# Mutating a minibinder against the ribonuclease P protein

The starting design is a 76-residue minibinder with four helices and a short strand, modelled against the protein component of ribonuclease P from Gammaproteobacteria. All structures here come from a model, and their effects on binding are predicted, not measured.

Target sequence: MSRDFNREKRLLTPRQFKAVFDSPSGKLPGRNVLLLVRENGLPHPRIGLVIGKKSVKLAVERNRIKRQLRETFRLHQMELTGWDIVVISRKGLADLDSPELARQFAKLWRRLSRTPPQAASNPEQGKPAHA

Starting design: NAWDDFFDALDNEDYSSPEARRKLMKMFEKAIKETLKEKYGEDDIDMKEQFGDDDDDDMEVAFDDGDQSFQDFLNQ

The two are predicted to dock like this:
């Protein structure tokens, strides 16, 4: 039941990623990480992760970071309704231990939640309503 | 541009083999890397000087759990 709901919370296609990269509604820098966000018009958020091998070289660290991103996103997802979110790693992210990652990611989710999207409509519309 | 190259390959290539799927994923990653550098100045994720030296992945793009969603997309 919740498993199917979680898949709907993911950027599933290359076109969905491209839409965020081409026309983001905003950029939220965090500690050793960047969010690109785009209004999606859906009754839920979606997340995609770009964890670069150059910024996070060890696979175990990339998996640890992804786990913290997924766990904190899941906890905040109701506050993030209407956002497509791409998370981009920066150098040094793996230096943060897991409690610090969780705190930094939760902080980012709360910052994003304070900027609600202006439209909740069909995700196939490329352009959101205005601000 | 790299997005056009990716979608052209996606439309025209047989990606039933793991090698073809990895090549497509690499093209997808290239398009993302170029966009991040050109539009957002995020080039320390993709060190261009090392771009041609590595055999495989310069970055890992996760549709949440690695490339599972990408594989699901390819099977549509």
């Amino acid at each position: 039941m919740s498993r199917d709901f979680n898949r709907e919370k993911r950027l599933l296609t290359p076109r969905q990623f491209k839409a965020v990269f081409d026309s983001p509604s905003g950029k939220l820098p965090g500690r050793n990480v960047l969010l690109l966000v785009r209004e999606n018009g859906l009754p839920h958020p979606r997340i995609g992760l770009v964890i670069g091998k150059k910024s996070v070289k060890l696979a175990v660290e990339r998996n640890r970071i992804k786990r913290q991103l997924r766990e904190t996103f899941r906890l905040h997802q109701m506050e993030l309704t209407g956002w497509d979110i791409v998370v981009i790693s920066r150098k040094g992210l793996a230096d943060l231990d897991s409690p610090e990652l969780a705190r930094q990611f939760a902080k980012l989710w709360r910052r994003l939640s304070r900027t609600p999207p202006q439209a909740a409509s069909n995700p196939e519309q490329g352009k959101p309503a205005h601000a | 541009n790299a997005w056009d190259d990716f979608f052209d390959a996606l439309d025209n290539e047989d990606y039933s083999s793991p090698e073809a799927r990895r090549k497509l994923m690499k093209m997808f990653e290239k398009a993302i890397k170029e966009t991040l550098k050109e539009k957002y100045g995020e080039d320390d994720i993709d060190m261009k000087e090392q771009f041609g030296d590595d055999d495989d992945d310069d970055m890992e793009v996760a549709f949440d759990d690695g490339d599972q969603s990408f594989q699901d997309f390819l099977n549509q």

The binder's first two helices lie against a target helix bearing P14, F17, K18 and F21. Just beyond them, binder Y40 reaches from a loop toward target P24, K27 and L36. The binder's strand pairs with the backbone of target L49 and I51, and nearby acidic side chains meet target R62, K66 and R70. Mutations always refer to the binder.

Round 1. E60Y, in the strand, leaves computed binding about the same. Glutamate forms salt bridges with target R62 and K66; tyrosine instead rests against both and hydrogen-bonds to K66, keeping the backbone bond to target I51. The new contacts may offset the lost charge pairing. The starting design stays.

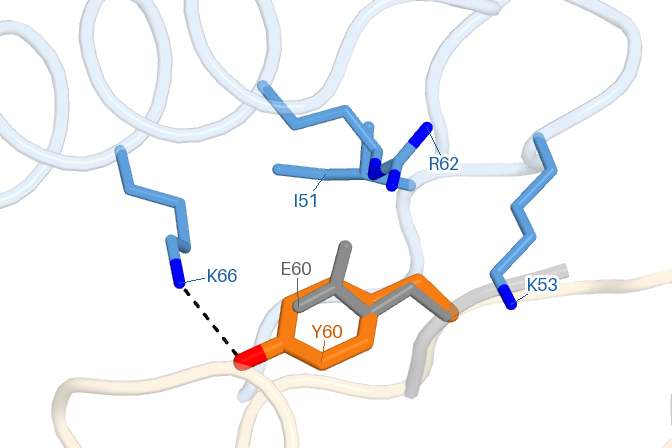
E60Y, with the old side chain in gray, the new one in orange, and target I51, K53, R62 and K66 in blue. Each close-up shows one of several predicted models, with close polar atoms joined by dashes; the text goes by what most predictions agree on, which may be fewer bonds.

Round 2. With T35I, in the second helix, computed binding holds steady. Threonine touches target F21, and the more hydrophobic isoleucine also reaches target D22. The added contact brings no evident benefit, and the mutation is set aside.

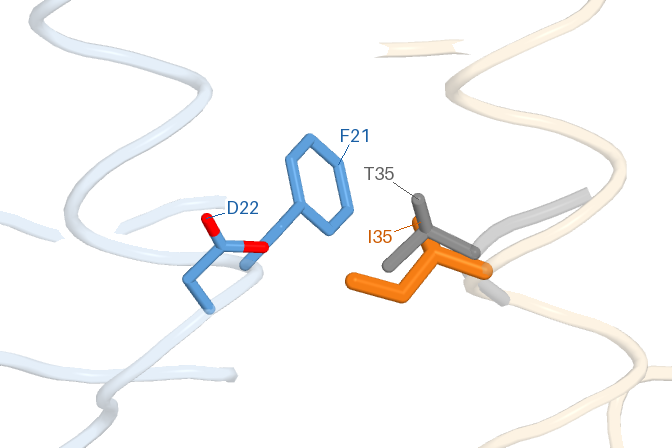
T35I beside target F21 and D22.

Round 3. M59F and F63V together make little difference to computed binding. Strand position 59 shifts from target G52 to V50, while loop position 63 leaves target P14 and F17 and only grazes L11 and R70. A gain could be masking a loss, but the pair cannot show this. Neither is kept.

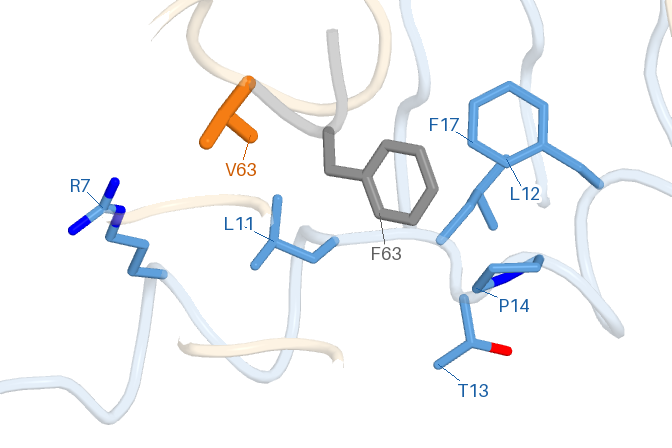
F63V with target L11, P14, F17 and their neighbours.

Round 4. E60Q sends computed binding down. Glutamine cannot form the strand's salt bridges to target R62 and K66, and the variant has no reliable modelled placement. Lost charge is an incomplete explanation, since neutral tyrosine is tolerated; perhaps the ring supplies packing that glutamine cannot.

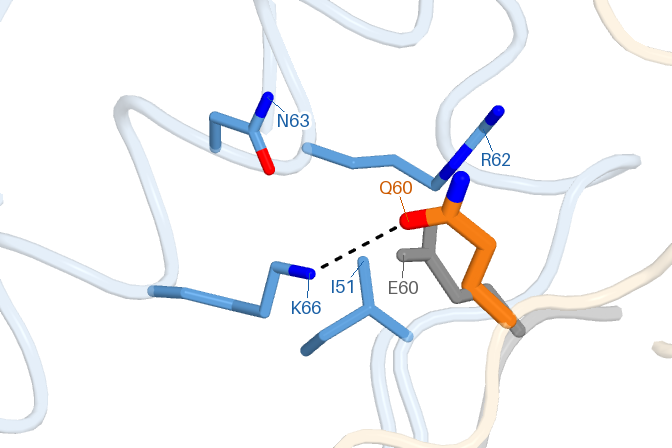
E60Q with target I51, R62, N63 and K66.

Round 5. After F7Y, in the first helix, computed binding goes down. Phenylalanine lies against target P14, R15 and K18. An added hydroxyl may be awkward to accommodate there, though the variant's position is too uncertain to tell.

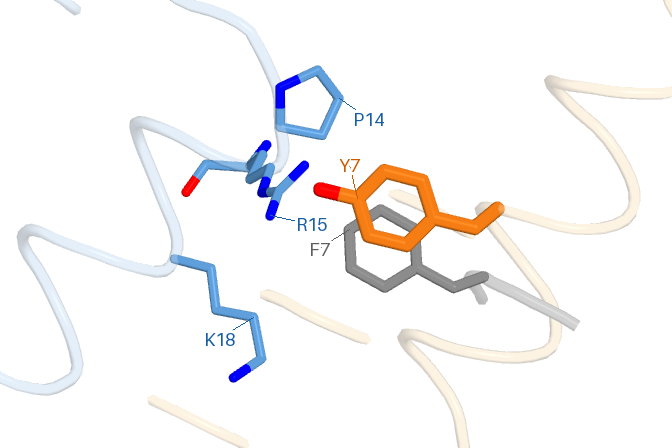
F7Y among target P14, R15 and K18.

Round 6. Combining D57Q with F73T lowers computed binding. Binder D57, in a loop, has no consistent partner, whereas F73, in the fourth helix, covers target T13 and P14. Losing the ring is a plausible cause, but neither mutation is tested alone and the new arrangement is unresolved.

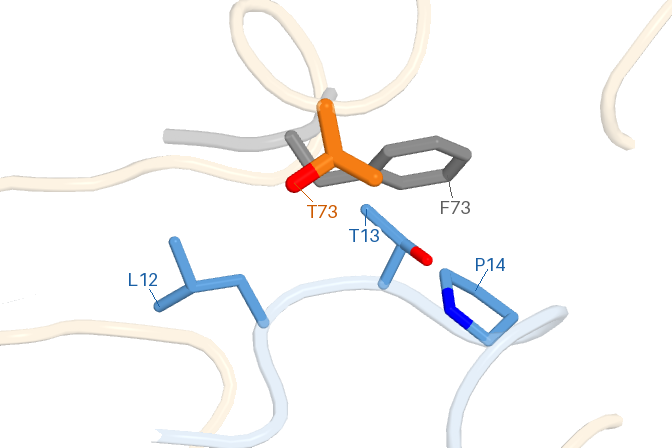
F73T near target L12, T13 and P14.

Round 7. Y40G brings computed binding down. The loop tyrosine hydrogen-bonds to the backbone of target F21 and nestles against target P24, K27 and L36. Glycine has no side chain for either job and may loosen the loop, although the model cannot place this variant securely.

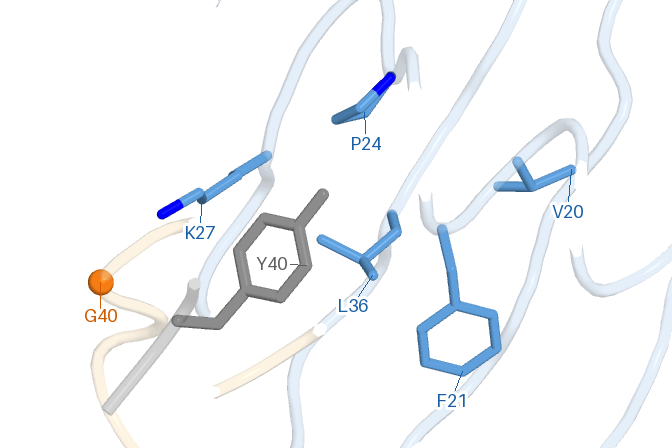
Y40G with target V20, F21, P24, K27 and L36.

Round 8. With W3Q, in the first helix, computed binding goes down sharply. Tryptophan spans target K18 and F21, and no dependable pose emerges without it. A smaller, polar glutamine is probably a poor partner for an aromatic ring and the hydrocarbon stem of a lysine.

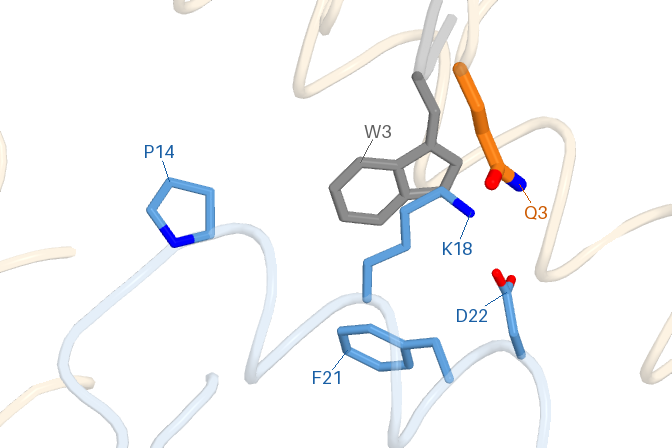
W3Q, laid onto the earlier design's pose, with target P14, K18, F21 and D22.

Round 9. Y40E and D58P, both in loops, drive computed binding far down. Glutamate replaces the ring lying on target P24, K27 and L36, and proline restricts the backbone where aspartate only brushes target K53 and K54. Either could contribute, and the new contacts cannot be assigned. The starting design is still the best so far.

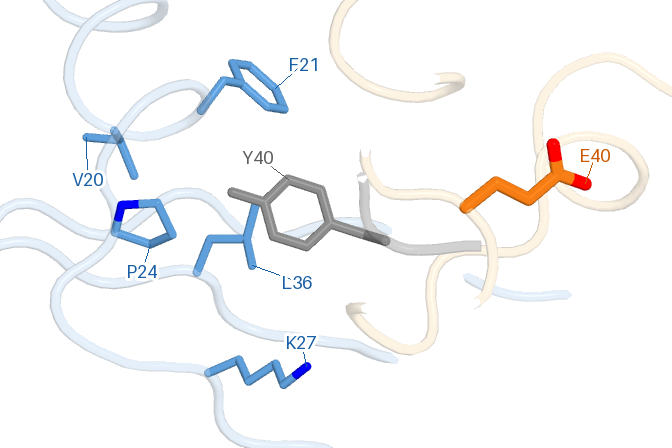
Y40E with target V20, F21, P24, K27 and L36.

Round 10. E42W makes computed binding go up. The loop glutamate touches target L34 and pairs with target R90; tryptophan lies against target I88 and R90, a surface that plausibly suits a broad ring. Binder D46 now supplies a salt bridge to R90, and binder D11 gains one with target R15. Binder L36 loses target I88, and binder K39 trades its hydrogen bond to target D22 for packing. The E42W variant becomes the best design so far.

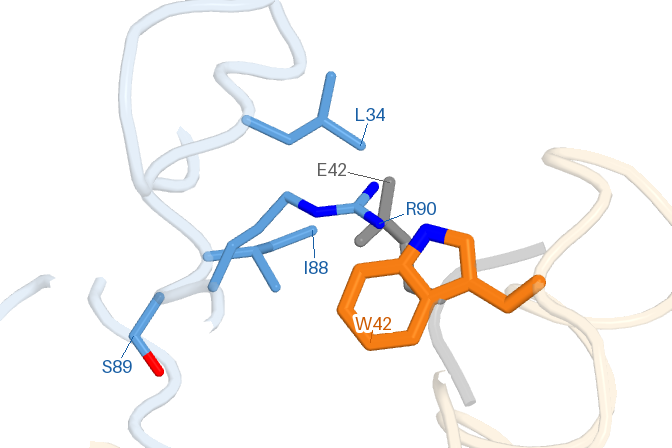
E42W beside target L34, I88, S89 and R90.

Round 11. When F6Y and F63L are added, computed binding falls steeply. Binder F6, in the first helix, touches target P14, and loop residue F63 sits against target L12 and F17. The variant lacks a trustworthy pose. The earlier tolerance of F63V casts suspicion on the new hydroxyl at position 6, but that round has a different background and neither mutation is isolated.

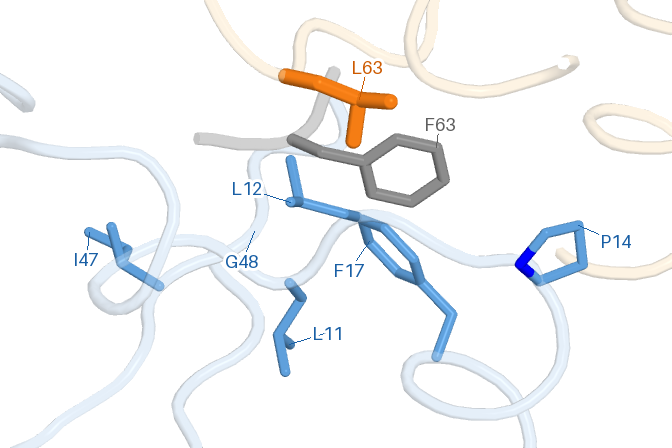
F63L with target L12, P14, F17 and nearby residues.

Round 12. Y40T takes computed binding down. Threonine merely skims target L34, giving up tyrosine's hydrogen bond and its packing on target P24, K27 and L36. A few contacts form elsewhere, but the salt bridges to target R90 and K91 disappear. A hydroxyl on so short a side chain apparently cannot stand in for tyrosine.

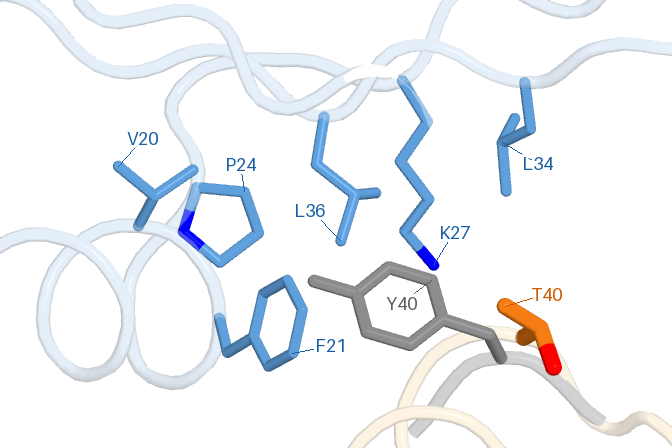
Y40T with target F21, P24, K27, L34 and L36.

Round 13. F7L leaves computed binding essentially level. Leucine keeps target R15 and K18 but releases P14, which binder L10 now touches. Taken with F7Y, this suggests that nonpolar character matters more here than a ring. The mutation is not carried forward.

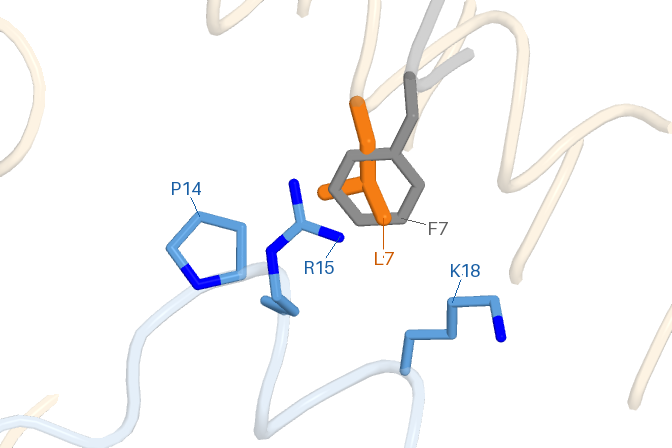
F7L among target P14, R15 and K18.

Round 14. With I32Y, in the second helix, computed binding goes far down. Isoleucine touches target F21, and tyrosine adds target F17 and V50. Elsewhere, however, binder E49 loses its salt bridge to target K91, and binder Q50 its hydrogen bonds to target K54 and S55. The larger ring may shift the binder enough to disengage its third helix.

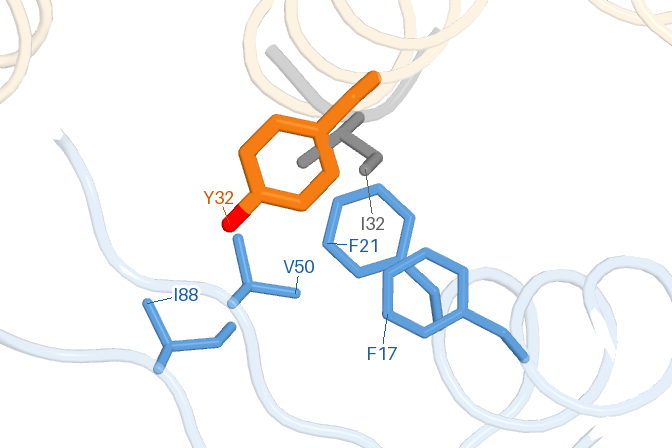
I32Y with target F17, F21, V50 and I88.

Round 15. Y40R with D46N reduces computed binding. Neither new residue holds a steady contact, so the loop tyrosine's interactions and the third helix's bridge to target R90 both vanish. The first helix also loses contacts with target R15, K18 and F21. Both mutations make the binder less negative, which may suit this basic target poorly.

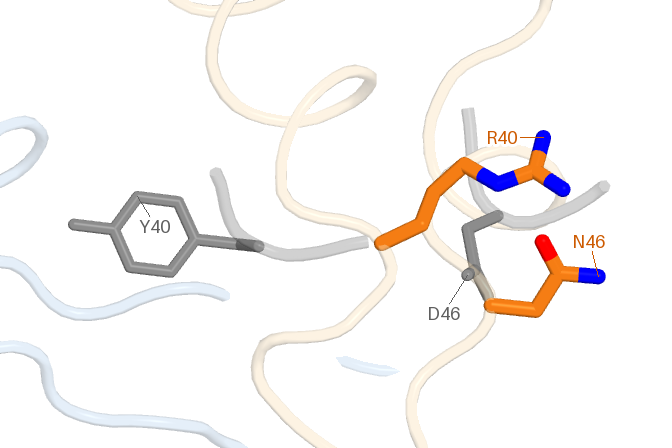
Y40R and D46N, with the old binder laid onto the new pose and no target residue close enough to draw.

Round 16. A62Y, in the strand, sends computed binding up. Tyrosine keeps alanine's backbone bond to target L49, packs against target L49 and K66, and hydrogen-bonds to K66. Binder F63 also gains a backbone bond to target L12. A ring with a polar tip seems well matched to this partly hydrophobic, partly charged patch. A62Y joins E42W in the best design so far.

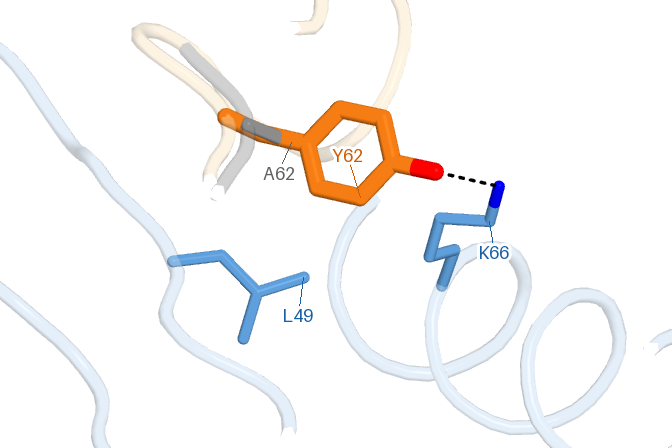
A62Y beside target L49 and K66.

Round 17. After D11Y, in the first helix, computed binding drops. Aspartate forms a salt bridge with target R15, whereas tyrosine only leans on it. Charge pairing appears to be worth more than packing here, and D11 stays.

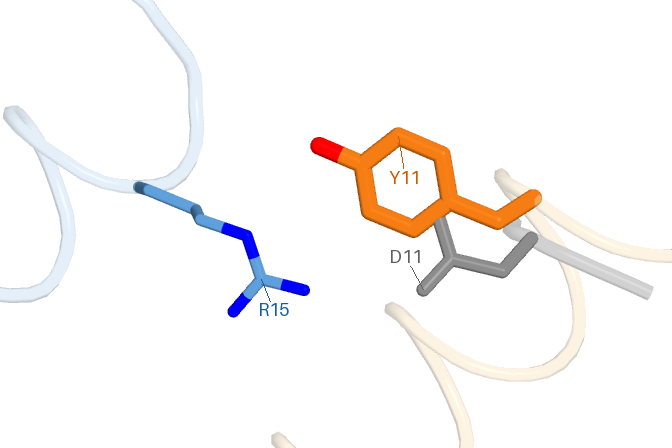
D11Y next to target R15.

Round 18. T35S and Q68M together push computed binding up. Each keeps its predecessor's partner: target F21 for helix position 35 and target L11 for loop position 68. Binder F28 gains packing on target P14, and binder Y40 on target F21 and P24, while binder I32 loses target F17. Methionine may suit leucine better, or serine may let the helix settle, but the credit cannot be divided. Both are kept.

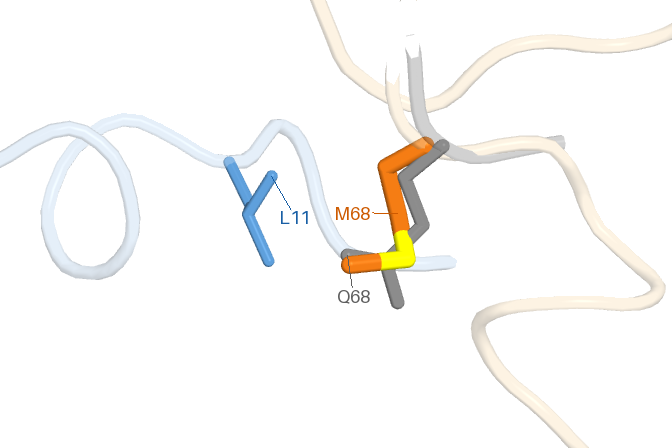
Q68M next to target L11.

The best design overall carries T35S, E42W, A62Y and Q68M. Its computed binding is far above that of the start, and its interface is predicted with confidence.

Final design: NAWDDFFDALDNEDYSSPEARRKLMKMFEKAIKESLKEKYGWDDIDMKEQFGDDDDDDMEVYFDDGDMSFQDFLNQ

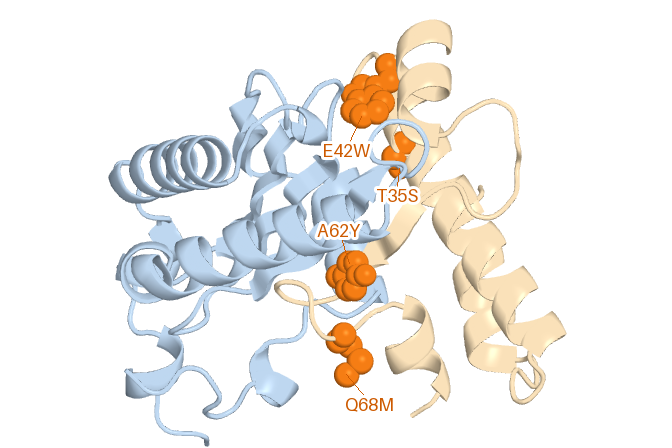
The final complex, with the target in pale blue, the binder in pale orange and the side chains that differ from the start as orange spheres.

Against this target, the predictions favor nonpolar cover for the helix running through target P14, F17 and F21. In the binder, that means tryptophan at 3, phenylalanine or leucine at 7 and isoleucine at 32, with tyrosine at 40 providing both packing and a hydrogen bond. They also favor tryptophan at 42, against target I88 and R90, and a paired strand with tyrosine at 62 and glutamate or tyrosine at 60. Acidic residues at 11, and probably 46 and 49, suit the surrounding positive charges. Serine at 35 and methionine at 68 are supported only as a pair.

The predictions argue against replacing binder Y40, placing glutamine at 3 or 60, or placing tyrosine at 7, 11 or 32. Added bulk appears most useful where the binder's third helix can stay engaged and the target's basic residues keep a polar partner.